# Substitutions in a minibinder against a Polynucleobacter protein-tyrosine-phosphatase

The target was a protein-tyrosine-phosphatase from Polynucleobacter.

Target sequence: MYRILVICTANICRSPVGQVFLERFLQNQKVQVDSAGTLALNGNVADATMQELLTERGYSNITTHRSQALMPSLIQKYDLLLCMTDEHRNQVTKMSPIATGKVKLFGHWDQQAQVLDPIGGPRVEYESSVEQIEKLSKLWADKLIQLGVCA

Starting binder sequence: DYYYYDYYKYYGSKDPKIRRIIYLIYQFISSVRTEIIFAFAEAIDKAEKGGDPEEIEKIISKAAVAIEELMENFARELEEALA

A model of the two together, with the target as the first chain:
Amino acid sequence: MYRILVICTANICRSPVGQVFLERFLQNQKVQVDSAGTLALNGNVADATMQELLTERGYSNITTHRSQALMPSLIQKYDLLLCMTDEHRNQVTKMSPIATGKVKLFGHWDQQAQVLDPIGGPRVEYESSVEQIEKLSKLWADKLIQLGVCA
Amino acid sequence: DYYYYDYYKYYGSKDPKIRRIIYLIYQFISSVRTEIIFAFAEAIDKAEKGGDPEEIEKIISKAAVAIEELMENFARELEEALA
């Protein structure tokens, strides 16, 4: 079982969306996808706007998401950690320097693209974020399948 | 496979020092393997898109530097665990 952890700050907006898309694109693979936040509280639901957007696109499983805090003990359980931004990557590598080699950007295959926080912006910024995360999730899924790491 | 792998990760030894050492070895190997695999994937992508040899060499060199840093971190943490 190949284990992937998607990471943002609060684990309510960006990383749950990334988890949902990766789960979909890797649904026929031996993969477990989870998400966590560098400053998350446990037990919060996903952002309401993101729930609406994903449900409209047929991904109602976002509504079952509950946030969790990133901890060193959680990092050790995963084969690949995918961070929305360089700041998140730095926070994760500071928590566990020995794990740095398995920490990558969600945007790794798109010139290290940063997935910025849409919170506080208009709905169109949330929609753009969903489209970006979907694209990046597909790039990751295709690469992981091509490399056979989750067969 | 999964059962055997989980056994080594969690049940390899009841001695806390030995468990710490096994943990460090596993994390180091997992990190190095991941660096190599994705550096190769990136280099192959660049070559297929007509990237010049200098760009490909930079990708490999960056991965080599990252692996060297992992080795230094591993050696340091291993020394502390053995103390």

Every structure and binding outcome described here came from computation, not from experiment.

## Y2R and F38P

Binder Y2, in a loop, had no regular contact with the target, while F38, in helix 2, lay against target L80, W109, W140, L144 and L147. For this variant, the predicted strength of binding shrank sharply, and no reliable complex emerged. Proline lacks a backbone NH and probably distorted the main binding helix, although Y2R was not tested separately. The starting design remained the current lead.

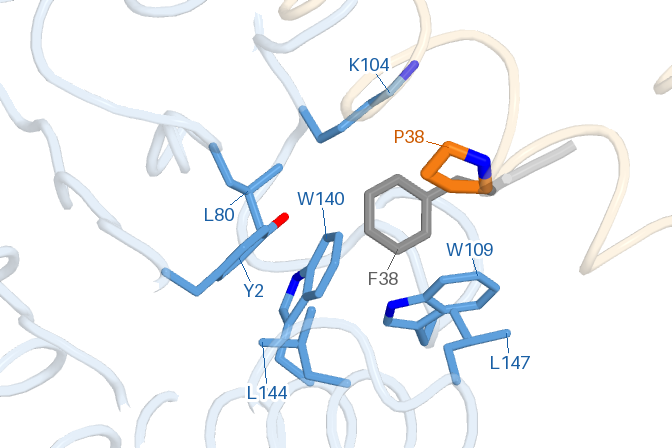
F38P is overlaid on the starting pose near target L80, W109, W140 and L147, with the old side chain gray, the new one orange and target residues blue. Only one of the repeated predictions is pictured each time, with dashes for its possible hydrogen bonds; a bond that most other predictions lack is treated as absent in the text.

## F38V and A63L

Binder F38, on the same hydrophobic patch, was replaced along with A63, a helix 3 residue outside the interface. Predicted affinity for the variant went up, making it the current lead. V38 touched target K104, H108 and W109, while L63 made no lasting contact. Binder Y23 and L24 gained contact with target I98 as L70 lost it, and binder R33 formed a salt bridge with target D79. The smaller valine may have let the helix settle differently, but neither substitution could be credited alone.

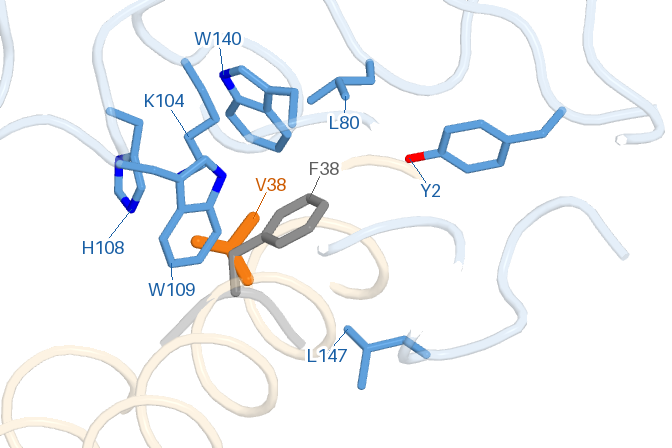
F38V is shown with target L80, K104, H108, W109 and W140.

## E48A

In the current lead, E48 of helix 2 hydrogen-bonded to target Q146. In the E48A variant, modelled recognition of the target was far poorer, and the substitution was dropped. Alanine could neither reach Q146 nor accept a hydrogen bond from it. This polar link probably helped secure that end of the helix.

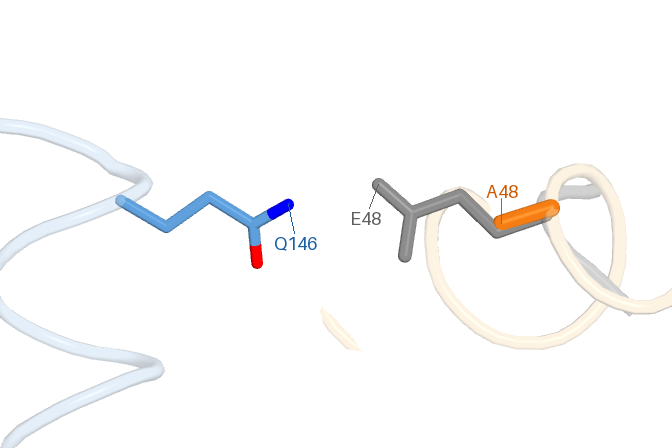
E48A is shown with target Q146.

## S30T and L70F

Binder S30 rested against target K102, and L70, in helix 3, against target T100 and G101. Together, the substitutions made predicted binding weaker, and neither was kept. F70 retained the leucine's partners, T30 hydrogen-bonded to K102, and binder R33 and T34 reached target Y2. However, binder S31 lost its hydrogen bond to the G101 backbone, and T34 lost contact with G101. A looser fit against this target loop may have outweighed the gains.

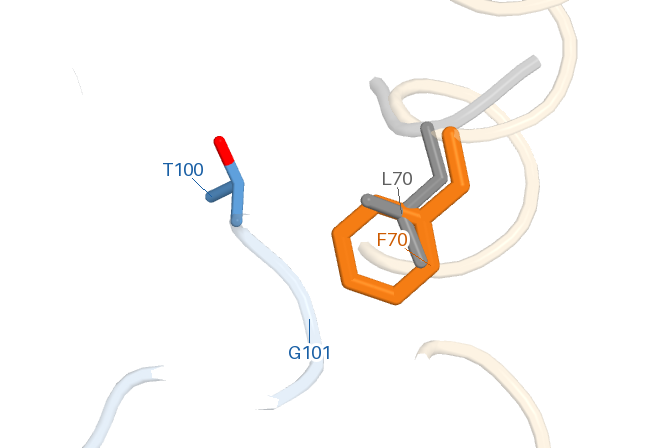
L70F is shown with target T100 and G101.

## A41W

Binder A41, in helix 2, touched target W109. For the A41W variant, the computed strength of binding fell steeply, so alanine stayed. No dependable bound structure was obtained. The large, rigid indole probably could not fit between the helix and the target.

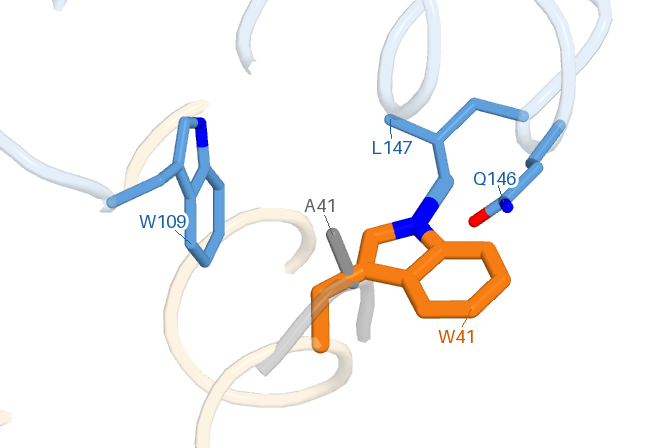
A41W is shown with target W109, Q146 and L147.

## L70I and F74Y

In binder helix 3, L70 contacted target T100 and G101, and F74 contacted target I98. Predicted affinity for the variant went down, and the current lead was unchanged. Y74 still met I98, but I70 reached only G101, and binder S31 lost its hydrogen bond to the G101 backbone. Either the altered branching or the added hydroxyl could have disturbed the fit.

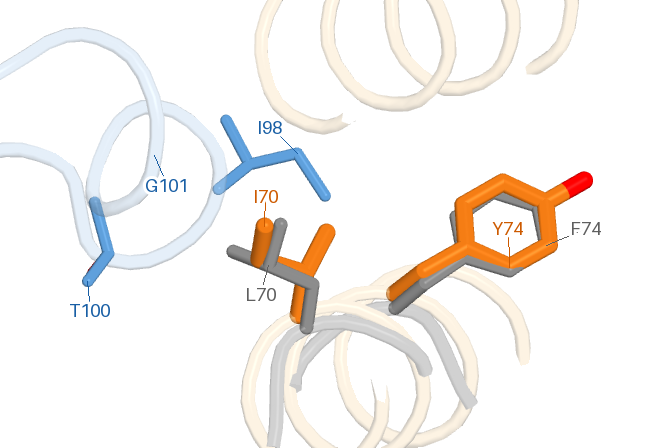
L70I and F74Y are shown with target I98, T100 and G101.

## E42K

Binder E42, in helix 2, hydrogen-bonded to target H108 and leaned against W109. In the E42K variant, predicted recognition was much poorer than in the current lead, which was retained. The binder could not be placed with any certainty. Lysine reversed the charge and could not accept a hydrogen bond, so it was probably a poor partner for the histidine.

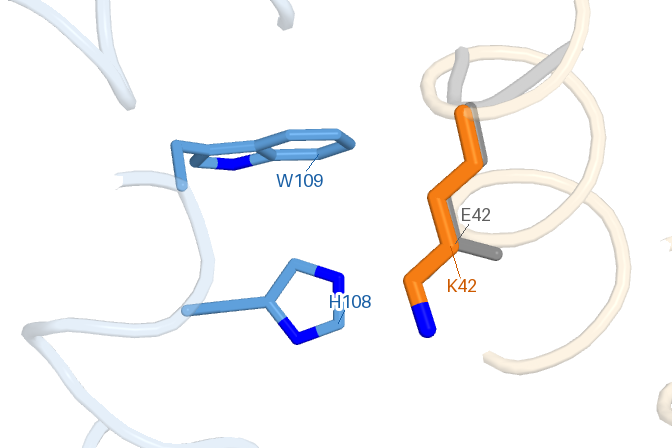
E42K is overlaid on the earlier design's pose beside target H108 and W109.

## A41Q

Binder A41, next to target W109, was changed to glutamine. A41Q made modelled binding far weaker and was discarded. Again, no trustworthy complex emerged. Burying a polar amide near target W109 and L147, without partners to replace the water it lost, was a plausible cause.

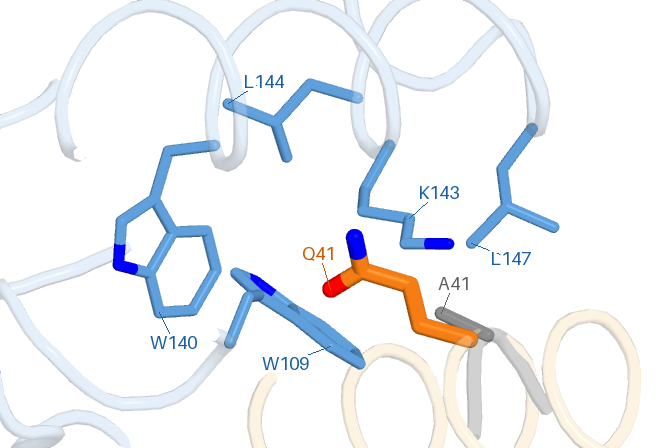
A41Q is overlaid on the earlier design's pose among target W109, W140, K143, L144 and L147.

## E77D

Binder E77, in helix 3, only grazed target P97 and I98. For the E77D variant, the predicted strength of binding declined, so glutamate stayed. D77 brushed I98 alone, binder L70 lost target T100, and binder S31 lost its hydrogen bond to the target G101 backbone. Aspartate is shorter and less suited to helices, which may have shifted helix 3.

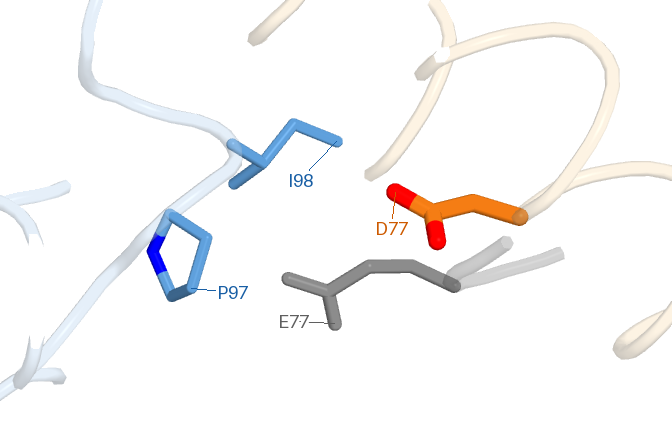
E77D is shown with target P97 and I98.

## N73I

Binder N73, also in helix 3, made glancing contact with target P97 and T100. Predicted affinity for the N73I variant went up, and it became the current lead. I73 nestled against target P97 and I98, although binder L70 lost touch with T100. A hydrocarbon side chain probably covered these nonpolar residues better than an amide had.

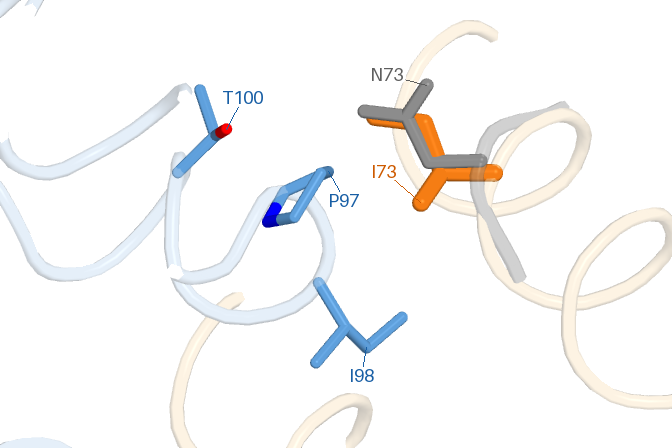
N73I is shown with target P97, I98 and T100.

## E35L and D45E

In helix 2, binder E35 touched target G101 and formed a salt bridge with K104, while binder D45 paired with target K143. In this variant, computed recognition was about equal to that of the current lead, which stayed in place. E45 preserved its salt bridge, whereas L35 kept only the G101 contact. Binder T34 and L70 lost G101, and L70 gained target I98. The K104 bridge thus appeared dispensable, at least in this combination.

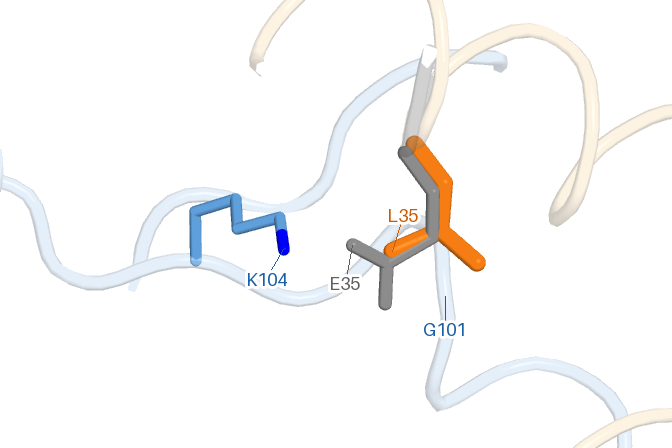
E35L is shown with target G101 and K104.

## A41L and E42D

Binder A41 and E42 both touched target W109, and E42 also hydrogen-bonded to target H108. The pair of substitutions made predicted binding stronger and was carried forward into the current lead. L41 reached target K143 and L147 as well as W109, and D42 kept the glutamate's interactions, while binder V38 lost W109. Leucine, slimmer than tryptophan and less polar than glutamine, plausibly filled the space well, though its effect was not separated from that of E42D.

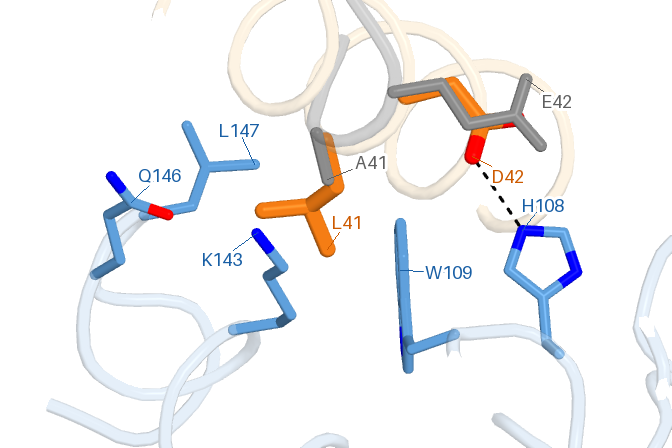
A41L and E42D are shown with target H108, W109, K143, Q146 and L147.

## Y7W

Binder Y7, in helix 1, had no persistent partner on the target. For the Y7W variant, the predicted strength of binding held roughly steady, and tyrosine was retained. W7 also stayed clear of the target, which probably explained the indifference. Binder Y23 lost a hydrogen bond to target S96, and binder L24 lost target I98, with no evident cost.

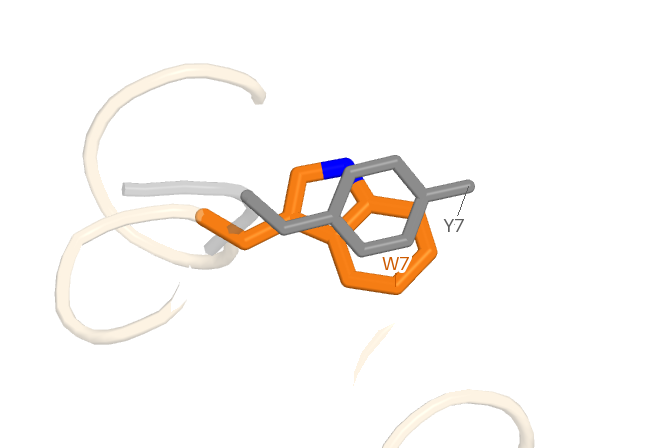
Y7W is shown with no target residue near enough to be drawn.

## S30T

In the current lead, S30 skimmed target Y78, D79 and K102. Predicted affinity for the S30T variant stayed about the same, and it was not adopted. T30 gained a hydrogen bond to K102 while binder S31 lost one to the target G101 backbone, perhaps an even trade. This suggested that L70F had caused the earlier paired decline, although the background had since changed.

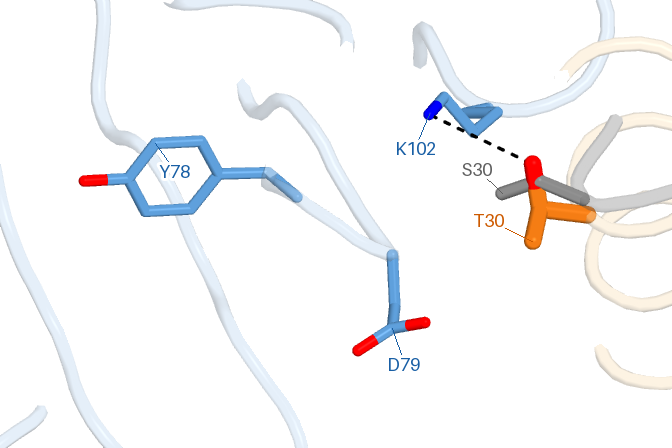
S30T is shown with target Y78, D79 and K102.

## D42W

Binder D42 hydrogen-bonded to target H108 and lay against W109. In the D42W variant, modelled recognition was poorer than in the current lead, so aspartate stayed. W42 still touched W109, as binder V38 now did again, but the H108 bond was gone. Together with E42K, this pointed to a preference for a carboxylate beside the histidine.

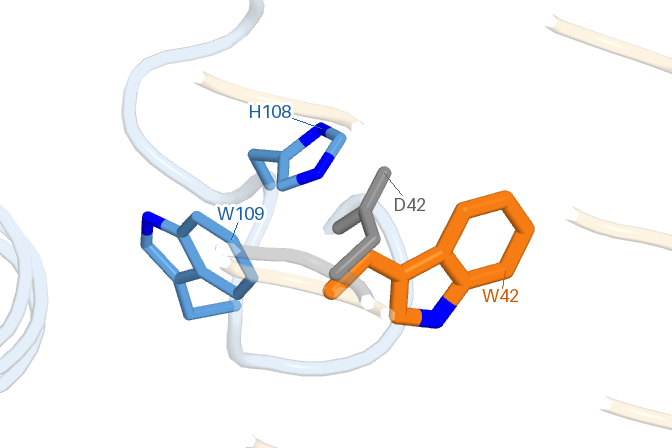
D42W is shown with target H108 and W109.

## Y23E and L70K

Binder Y23, in helix 2, covered target Q76 and I98 and hydrogen-bonded to S96, while binder L70 touched target G101. The substitutions made predicted binding weaker, and both were dropped. K70 still met G101, but E23 merely brushed Q76. Binder Q27 lost its hydrogen bonds to target K102 and the Q76 backbone, and binder S31 exchanged contact with G101 for A99. New hydrogen bonds from binder S30 to K102 and from T34 to target Y2 did not compensate. Placing charges around a largely nonpolar patch was the likely problem.

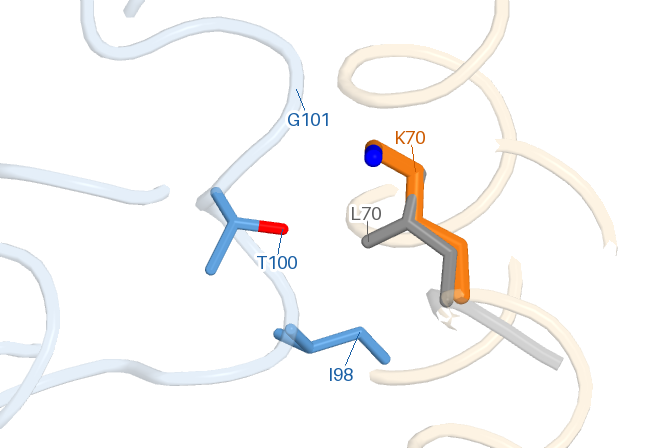
L70K is shown with target I98, T100 and G101.

## Y8L and T34Q

Binder Y8, in helix 1, lightly touched target Q76. Binder T34 hydrogen-bonded to the target D79 backbone and sat against G101 and K102. For this variant, the computed strength of binding shrank, leaving the current lead in place. L8 lost touch with the target. Q34 contacted D79 and K102 but hydrogen-bonded to target Y2 instead, and both it and binder L70 lost G101. The longer side chain may have eased the binder off that loop, though Y8L could also have contributed.

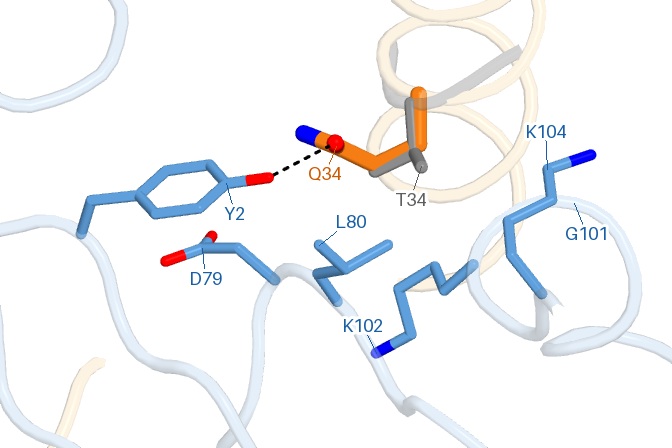
T34Q is shown with target Y2, D79, G101 and K102.

## L41K and E77R

Binder L41 lay against target W109, K143 and L147, and binder E77 sat at the fringe of target P97 and I98. Predicted affinity for the variant went down sharply, and neither substitution was kept. No credible bound arrangement was found. Lysine at 41 would have put a positive charge in a hydrophobic site beside K143, a likely penalty, but the share due to E77R was unknown.

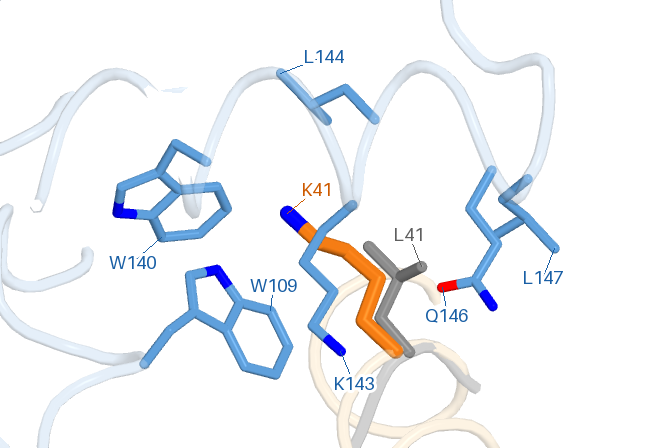
L41K is overlaid on the earlier design's pose among target W109, W140, K143 and L147.

## F74W

Binder F74 rested on target I98. In the F74W variant, predicted recognition was poorer than in the current lead, so phenylalanine stayed. W74 kept the I98 contact, but binder Y23 and L24 lost theirs, and binder S31 lost its hydrogen bond to the target G101 backbone. The larger ring probably crowded its neighbors, consistent with the decline of the variant containing F74Y.

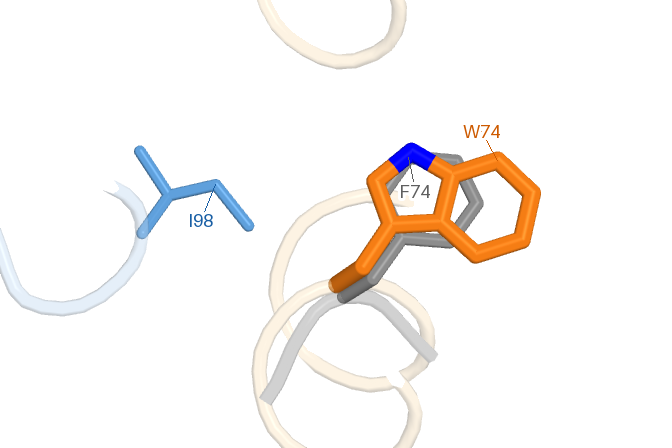
F74W is shown with target I98.

## The final design

The best design carried F38V, A41L, E42D, A63L and N73I. Its interface was modelled with confidence, and its predicted binding was far stronger than that of the starting design.

Final binder sequence: DYYYYDYYKYYGSKDPKIRRIIYLIYQFISSVRTEIIVAFLDAIDKAEKGGDPEEIEKIISKLAVAIEELMEIFARELEEALA

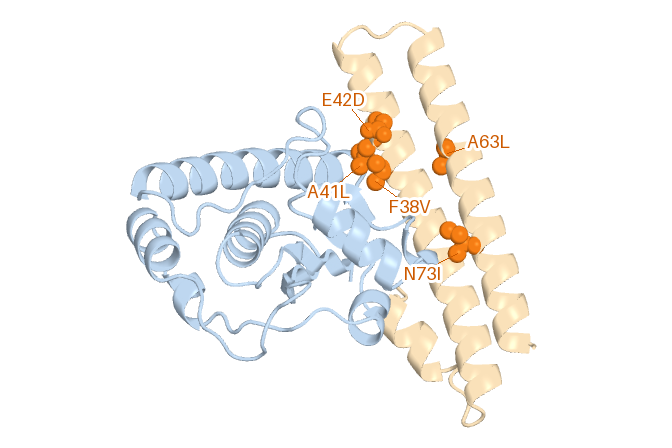
The final complex is shown with the target pale blue, the binder pale orange and the side chains that differ from the start as orange spheres.

## What this target wants from a binder

The predictions favored a close nonpolar fit around target P97 and I98. Binder Y23, L24, F28, I73 and F74 supplied it, with isoleucine preferred to asparagine at 73 and phenylalanine to tryptophan at 74. Nearby, binder Q27, S31 and T34 hydrogen-bonded to the target backbone, and R33 paired with target D79. Binder L70 lay against target G101, and every variant replacing it had weaker predicted binding, though each carried a second substitution.

Farther along helix 2, the predictions favored modest aliphatic side chains: valine at 38, and leucine at 41 against target W109 and L147, each introduced as part of a pair. Acidic residues bordered them, with position 42 meeting target H108, 45 meeting K143 and 48 meeting Q146. Of these, 42 and 48 were sensitive to losing the carboxylate, while 45 tolerated glutamate alongside E35L.

The predictions argued against proline within helix 2, very bulky or polar side chains at 41, lysine or tryptophan at 42, and shortening E48 or E77. They also favored keeping the binder snug against target G101, since new hydrogen bonds nearby brought no net gain when contacts with that residue were lost.